# Designing a minibinder for a bacterial AMMECR1 domain-containing protein

This site on a bacterial AMMECR1 domain-containing protein mixes aromatic and aliphatic side chains with charges of both signs. A binder must cover the nonpolar surface without stranding polar groups away from water.

Target sequence: MTLDQKERKRLLTLARASMESSVTQKPLPDFGKLPDKFQEECGAFVSLHKNGELRGCIGYILPVKPLSETILEMAKAAALHDNRFYPVVQNELAQIDIEISVLTPPVEIPSYHEFQVGQHGIFIKLRGRQAVFLPQVAVEQKWDKETTLQHLCAKAGLPENAWQDPNMEFSVFEAIVFGEKE

Starting 65-residue binder: RRYPEYRLEDEDGNRHDVYEAFASDDGDDGIRYPLANDATGEFEILTPEELDAVLARAPRYERRR

Predicted starting complex, target first:
């Protein structure tokens, strides 16, 4: 899926409206006609930052719901239901920056060798355990591939060397990332 | 079409398709389960442990294989 600047701004408007309506307990406004492409099923994350620090980030990796519905739900989830943080309150709203990551469909790869730090988000699955890093995570941490995989295994509750297990499933994806601070 | 991870009926008789979501951005992990209550319009994001508690009280549920 491609998104032009107008479409990106429209998605950010949806995310902010959802966050603010949920925090203030008011109904969502009427958005009118949305672009038809927002009905396409698409994985997406809504990331909230306050003063440069993570304030919440929830999303779907798999394309399970229409993009617009995903953005509305994940904005509410990131603001109110990210258990790492207290719920966002009304007096924080002006200090929160919203970022959206719209994902390409995950593609299963034969092994970790096809994973490219700086290009890919990565999703692993082994023995009922799962974990994900968005593409920006390893770059921001300045990790190489092996270090990234070790942290990802630990995140999944697996031994750090589990990425060498021949039964581990690897999927990669890319993200279109855009935010209110352009 | 993607199948949900669970299909459940809650104590009020509402039916839910439950999908996997994730808490992310700098690597704190967690599978999360968004759960809507169609009768009330409320929406929650459950941890696996919270979902287990809901399933234990559910009159009926099934898990995707």
């Amino acid at each position: 899926m491609t998104l032009d600047q107008k479409e990106r701004k429209r998605l950010l408007t949806l995310a902010r409206a959802s966050m603010e309506s949920s925090v203030t307990q008011k109904p969502l406004p009427d958005f009118g006609k949305l672009p038809d492409k927002f009905q396409e099923e698409c994985g997406a994350f809504v990331s909230l930052h306050k003063n440069g620090e993570l304030r919440g980030c929830i999303g779907y990796i798999l394309p399970v719901k229409p993009l617009s519905e995903t953005i509305l739900e994940m904005a509410k989830a990131a603001a109110l239901h990210d258990n790492r943080f207290y719920p966002v309150v009304q007096n924080e709203l002006a200090q929160i920056d919203i970022e959206i990551s719209v994902l390409t469909p995950p593609v299963e790869i034969p092994s970790y060798h096809e994973f490219q730090v700086g290009q890919h988000g990565i999703f692993i699955k082994l023995r009922g355990r799962q974990a994900v890093f968005l593409p920006q995570v390893a770059v921001e941490q300045k990790w190489d591939k092996e270090t990234t995989l070790q942290h990802l295994c630990a995140k999944a509750g697996l031994p750090e060397n589990a990425w060498q297990d021949p039964n581990m499933e690897f999927s990669v994806f890319e993200a279109i990332v855009f935010g209110e601070k352009e | 079409r993607r199948y949900p991870e669970y299909r459940l009926e809650d104590e009020d008789g509402n039916r839910h398709d439950v999908y996997e979501a994730f808490a992310s951005d700098d690597g704190d992990d967690g599978i999360r389960y968004p759960l809507a209550n169609d009768a009330t319009g409320e929406f929650e994001i459950l941890t696996p442990e919270e979902l287990d508690a809901v399933l234990a009280r559910a009159p009926r549920y099934e898990r995707r294989r």

All structures and outcomes here are computed, not measured. Each trial makes substitutions in the reference, the best binder so far.

## Trial 1: A21S + R64A

Problem: Does A21S + R64A leave predicted binding unchanged?

Solution: No, it falls sharply. In the reference, binder Ala21 rests against target Tyr60, and binder Arg64 lies near the like-charged target Lys125. Serine adds polarity and alanine removes a charge, but the variant cannot be placed reliably, so neither effect can be traced.

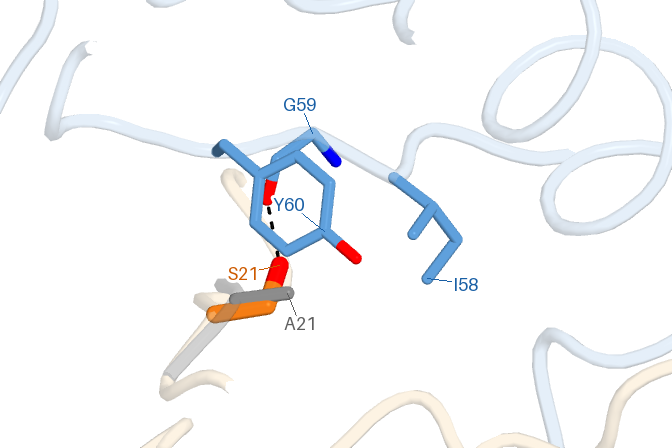
A21S near target Ile58, Gly59 and Tyr60, with the old side chain gray, the new one orange and target residues blue. These views use one predicted model apiece and draw its polar contacts as dashes; the discussion ignores those that don't recur across predictions.

## Trial 2: A21V + G30S + I31E

Problem: How does A21V + G30S + I31E bind compared with the reference?

Solution: Far more weakly, the prediction says. Valine enlarges the side chain facing target Tyr60, and glutamate replaces an isoleucine lying against target Gln130. Binder Gly30 has no consistent partner. No dependable complex emerges to explain the loss.

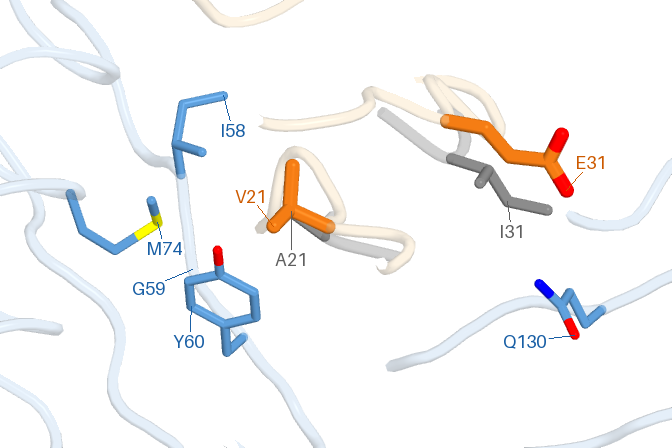
A21V and I31E with target Ile58, Gly59, Tyr60 and Gln130.

## Trial 3: A21T + P34A + E44A

Problem: Where does A21T + P34A + E44A stand?

Solution: Far behind the reference in predicted binding. Binder Ala21 and Pro34 both meet target Tyr60, while binder Glu44 makes no lasting contact. Altering both neighbours of that ring may disturb the fit, but the variant's placement is too uncertain to tell.

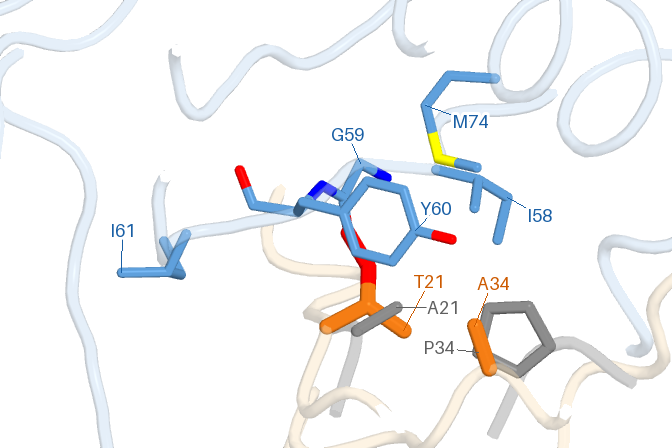
A21T and P34A around target Gly59, Tyr60 and Ile61.

## Trial 4: F22L + D29S + E44F

Problem: Does F22L + D29S + E44F enhance binding?

Solution: No, predicted binding is reduced. Binder Phe22 nestles among target Phe45, Ile61, Phe123 and Val132, and hydrogen-bonds backbone to backbone with target Gly59. Leucine may fill this hydrophobic pocket less well. Binder Asp29 only grazes target Lys155 and binder Glu44 has no regular partner, but without a trustworthy complex neither substitution can be cleared.

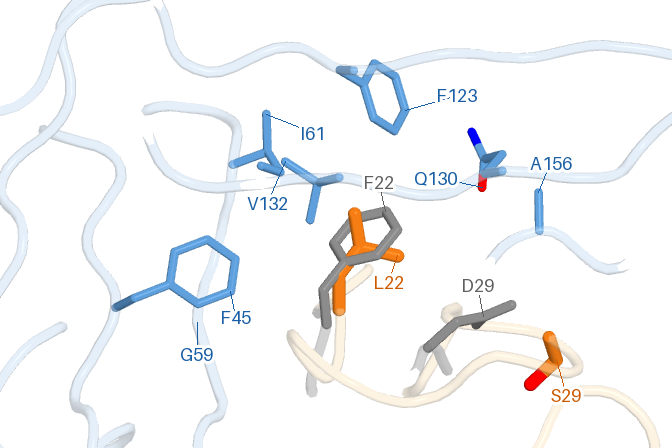
F22L and D29S with target Phe45, Ile61, Phe123 and Val132.

## Trial 5: E20L + S24A + A36E

Problem: Does E20L + S24A + A36E make the binder less effective?

Solution: No, it is predicted to be much more effective. Binder Leu20 trades glutamate's hydrogen bond to target Gln130 for light contact with target Tyr60, Phe123 and Gln130. Binder Ala24 keeps serine's contact with target Phe45 and its backbone hydrogen bonds to target Cys57 and Arg84.

Where alanine had no partner, binder Glu36 forms a salt bridge with target Lys65, despite the nearby target Glu73. The charge pair and the less polar strand may both help. All three substitutions carry forward into the new reference.

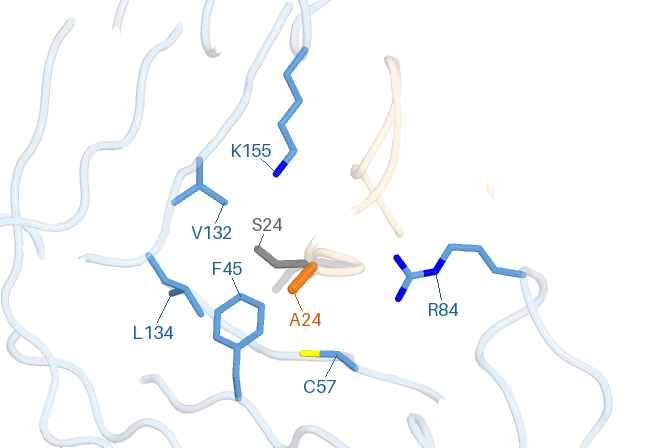
S24A with target Phe45, Cys57 and Arg84.

## Trial 6: Y19F + R32W

Problem: How does Y19F + R32W look for binding?

Solution: Very poor, with a large predicted decline. Binder Phe19 retains tyrosine's contacts with target Tyr60, Val64 and Lys65. Binder Arg32 hydrogen-bonds to target Asn83, close to the like-charged target Arg84. Tryptophan gives up that bond to lie against target Ile58, Asp82 and Asn83.

Binder Glu42 also loses its salt bridge to target Lys76, and binder Phe43 leaves target Ala77. The bulky indole may shift the neighbouring strand, though it is not tested alone.

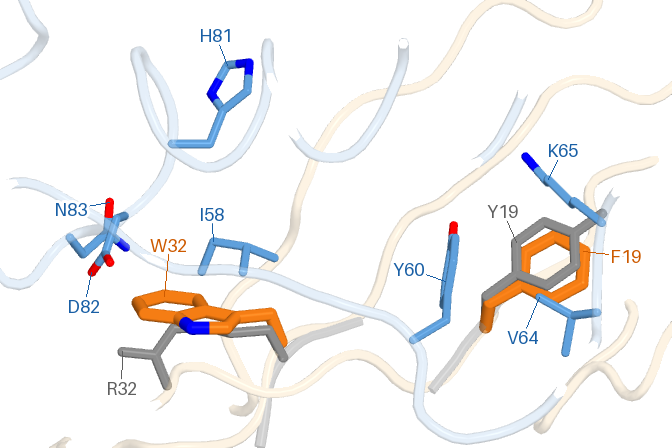
Y19F and R32W with target Tyr60, Val64, Lys65, Ile58, Asp82 and Asn83.

## Trial 7: A21V + D26G + E44R

Problem: Is binding unchanged by A21V + D26G + E44R?

Solution: No, computed binding drops steeply. Of the original binder residues, only Ala21 consistently touches the target, at Tyr60. The other substitutions loosen a loop and reverse a charge. No reliable arrangement is found, so the cause stays open.

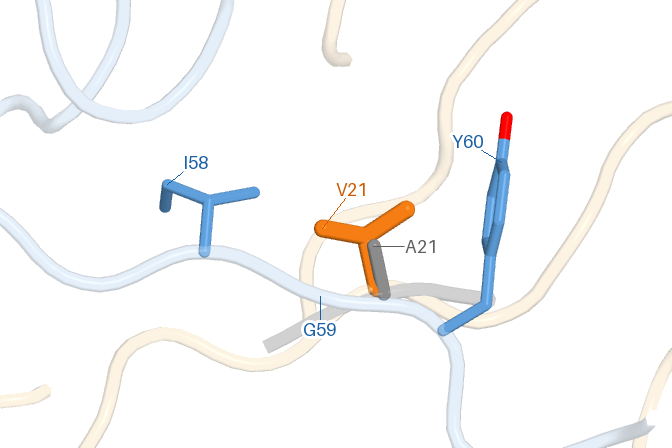
A21V beside target Ile58, Gly59 and Tyr60.

## Trial 8: A21V + D28P

Problem: How does A21V + D28P bind relative to the reference?

Solution: It is expected to bind much more weakly. Valine adds bulk opposite target Tyr60, while proline constrains a loop where binder Asp28 brushes target Lys155. The complex is too uncertain to separate these effects.

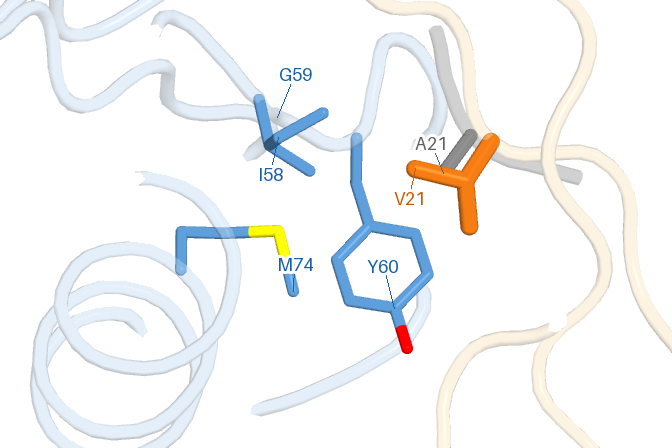
A21V with target Ile58, Gly59, Tyr60 and Met74.

## Trial 9: D28N + E36Y + F43E

Problem: Where does D28N + E36Y + F43E place the binder?

Solution: Far behind the reference, by prediction. Asparagine neutralizes a slight contact with target Lys155, and tyrosine removes the charge paired with target Lys65. Glutamate replaces a ring lying against target Glu73, Lys76 and Ala77. Lost attraction and repulsion from target Glu73 are plausible causes, but there is no credible complex in which to check them.

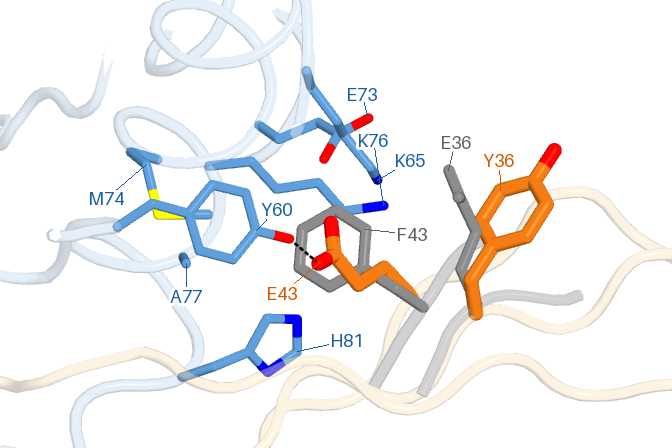
F43E and E36Y with target Lys65, Glu73, Lys76 and Ala77.

## Trial 10: A21K + A23P

Problem: Does A21K + A23P strengthen binding?

Solution: No, modelled binding is greatly reduced, and the binder's position becomes uncertain. Lysine brings a long, charged side chain toward target Tyr60. Binder Ala23 lightly meets target Cys57, Ile58, Asp82 and Arg84. Proline there removes a backbone NH and may distort the strand between its hydrogen bonds to the target.

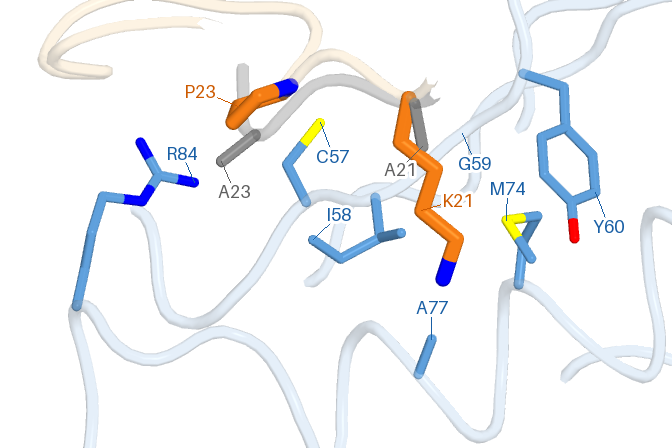
A21K and A23P with target Cys57, Ile58, Gly59, Tyr60 and Arg84.

## Trial 11: Y3M + D25W

Problem: Does Y3M + D25W render the binder less effective?

Solution: Yes, it is predicted to be less effective. Binder Met3 loses tyrosine's faint contact with target Val64. Binder Trp25 reaches target Val137 but lacks aspartate's backbone hydrogen bond to target Arg84. Binder Arg1 and Arg2 gain contacts with target Glu41 and Leu62, respectively, which apparently do not compensate.

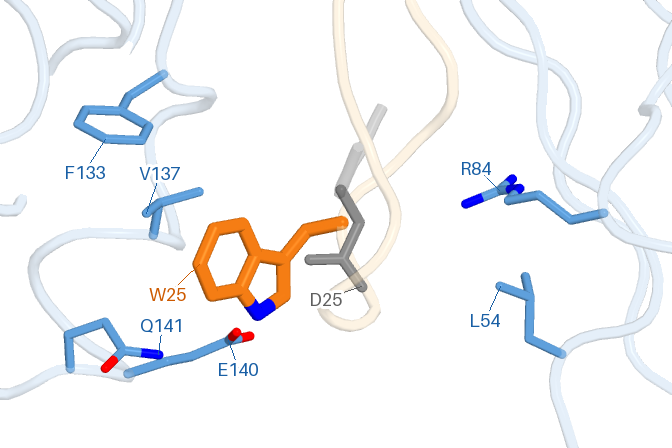
D25W with target Leu54, Arg84 and Val137.

## Trial 12: A21S + D29W

Problem: What is the outlook for A21S + D29W?

Solution: Poor, as predicted binding deteriorates badly. Serine puts a hydroxyl beside target Tyr60, and tryptophan replaces a small acid at the fringe of target Lys155. Either may fit badly, but the binder finds no convincing position.

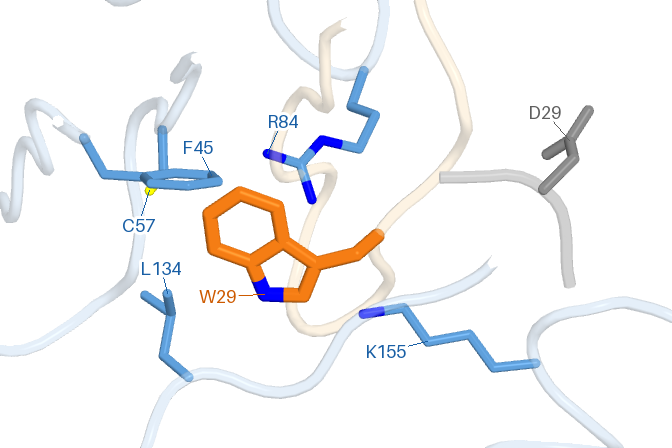
D29W near target Arg84, Leu134 and Lys155, with the variant laid onto the earlier design's pose.

## Trial 13: Y3W + D28K

Problem: Does Y3W + D28K leave binding as it is?

Solution: No, predicted binding goes far down. Binder Trp3 skims target Val64 just as tyrosine does. Binder Lys28 lies more closely against target Lys155 than aspartate does, and the backbone of binder Arg1 gains a hydrogen bond to target Glu41. Bringing two positive side chains together may outweigh the added contact.

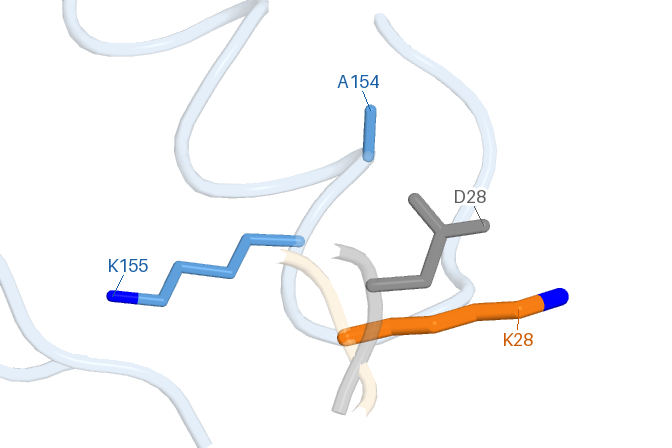
D28K beside target Ala154 and Lys155.

## Trial 14: P34S + R65Q

Problem: How does P34S + R65Q bind compared with the reference?

Solution: More tightly, according to the prediction. Binder Ser34 keeps proline's contact with target Tyr60 and adds a hydrogen bond to it. Binder Gln65 grazes target Lys125, whereas arginine has no lasting partner. The new bond or the reduced positive charge could explain the gain. Both substitutions enter the reference.

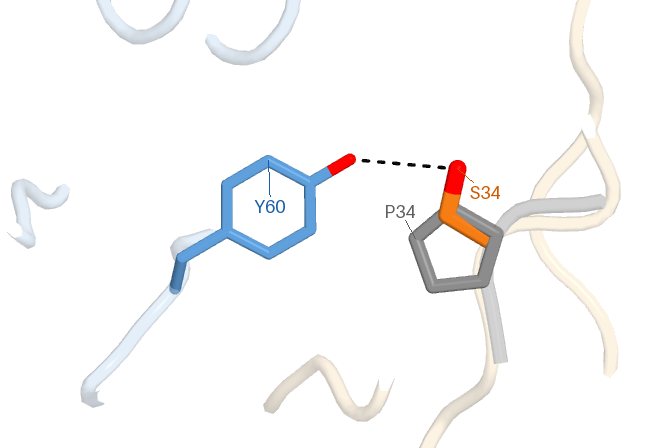
P34S beside target Tyr60.

## Trial 15: L20W + A21E + T47V

Problem: Where does L20W + A21E + T47V stand against the reference?

Solution: Far behind in computed binding. Binder Leu20 now sits against target Phe123, where tryptophan may be too large. Glutamate brings charge toward target Tyr60, and valine replaces a threonine that just reaches target Asn83. With no dependable complex, the blame cannot be divided.

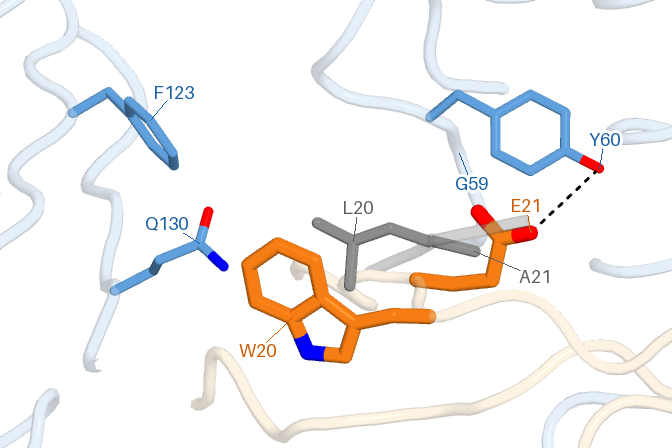
L20W and A21E with target Gly59, Tyr60, Phe123 and Gln130.

## Trial 16: A21V + D26G + I31E

Problem: Does A21V + D26G + I31E enhance binding?

Solution: Yes, predicted binding improves, and all three substitutions join the reference. Binder Val21 extends alanine's contact with target Tyr60 to target Ile58 and Gly59. Binder Gly26 brushes target Leu54 and Arg84, where aspartate has no steady partner. Binder Glu31, like isoleucine, only skims target Gln130.

Binder Asp25 gains contact with target Cys57, and binder Asp28 with target Arg84, while binder Ser34 loses both its bond and its contact with target Tyr60. Valine also appears in the heavy losses of trials 2, 7 and 8, so any benefit seems to depend on the surrounding sequence.

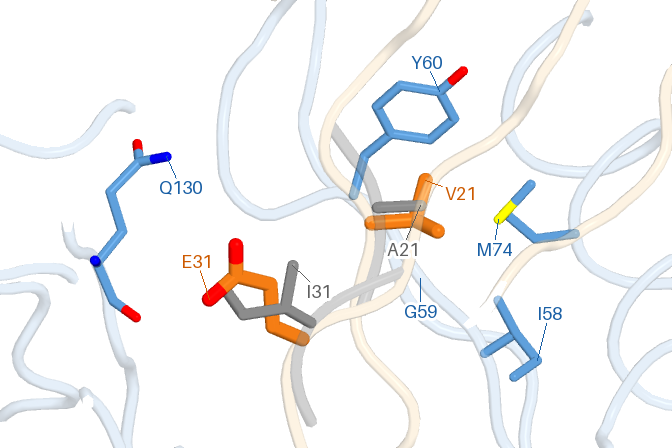
A21V and I31E with target Ile58, Gly59, Tyr60 and Gln130.

## Trial 17: A23V + D25E + F43L

Problem: Does A23V + D25E + F43L make the binder less effective?

Solution: Yes, predicted binding weakens. Binder Val23 meets target Ile58, Asp82 and Arg84 more fully than alanine, and binder Glu25 keeps aspartate's contacts with target Leu54 and Cys57. Binder Ile45 gains contact with target Ile58, and binder Arg32 no longer sits near target Arg84.

However, binder Leu43 only brushes target Glu73, Ala77 and His81, replacing phenylalanine's firm contact with target Glu73, Lys76 and Ala77. Losing the broad ring may outweigh the gains.

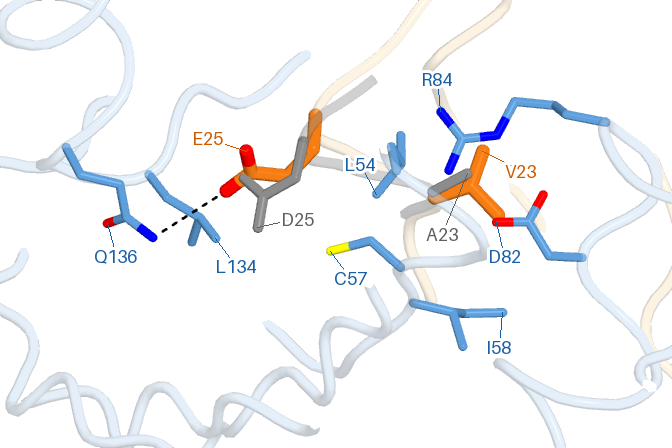
D25E and A23V with target Leu54, Cys57, Ile58, Asp82 and Arg84.

## The resulting design

The best design comes from trial 16 and carries E20L + A21V + S24A + D26G + I31E + P34S + A36E + R65Q. It is predicted to bind far better than the start, with a confidently modelled interface.

Final sequence: RRYPEYRLEDEDGNRHDVYLVFAADGGDDGERYSLENDATGEFEILTPEELDAVLARAPRYERRQ

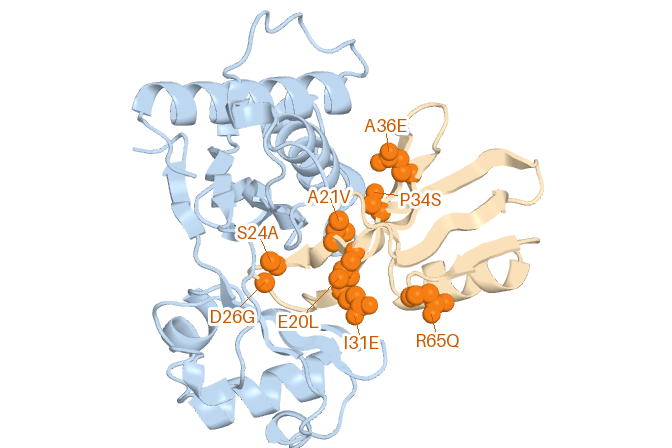
The final complex, with the target pale blue, the binder pale orange and side chains that differ from the start as orange spheres.

## What this target wants from a binder

The predictions favor a binder strand that pairs with the target backbone, through binder Phe22 to target Gly59 and binder Ala24 to target Cys57. Position 22 suits an aromatic ring in the pocket of target Phe45, Ile61, Phe123 and Val132. Around it, they favor binder Tyr19 against target Tyr60, Val64 and Lys65, leucine at 20, and small nonpolar residues at 21 and 24, with valine at 21 succeeding in only one context. Binder Phe43 and Ile45 supply hydrophobic cover around target Ala77.

At the edges, the modelled interface favors complementary polar groups. Binder Glu36 pairs with target Lys65, binder Asp29 with target Lys155, and binder Arg1 with target Glu41, while binder Arg32 hydrogen-bonds to target Asn83.

Because substitutions come in groups, the warnings are inferences. The predictions disfavor polar or charged side chains at binder position 21, proline at 23, loss of the rings at 22 or 43, lysine at 28, and tryptophan at 20, 25, 29 or 32.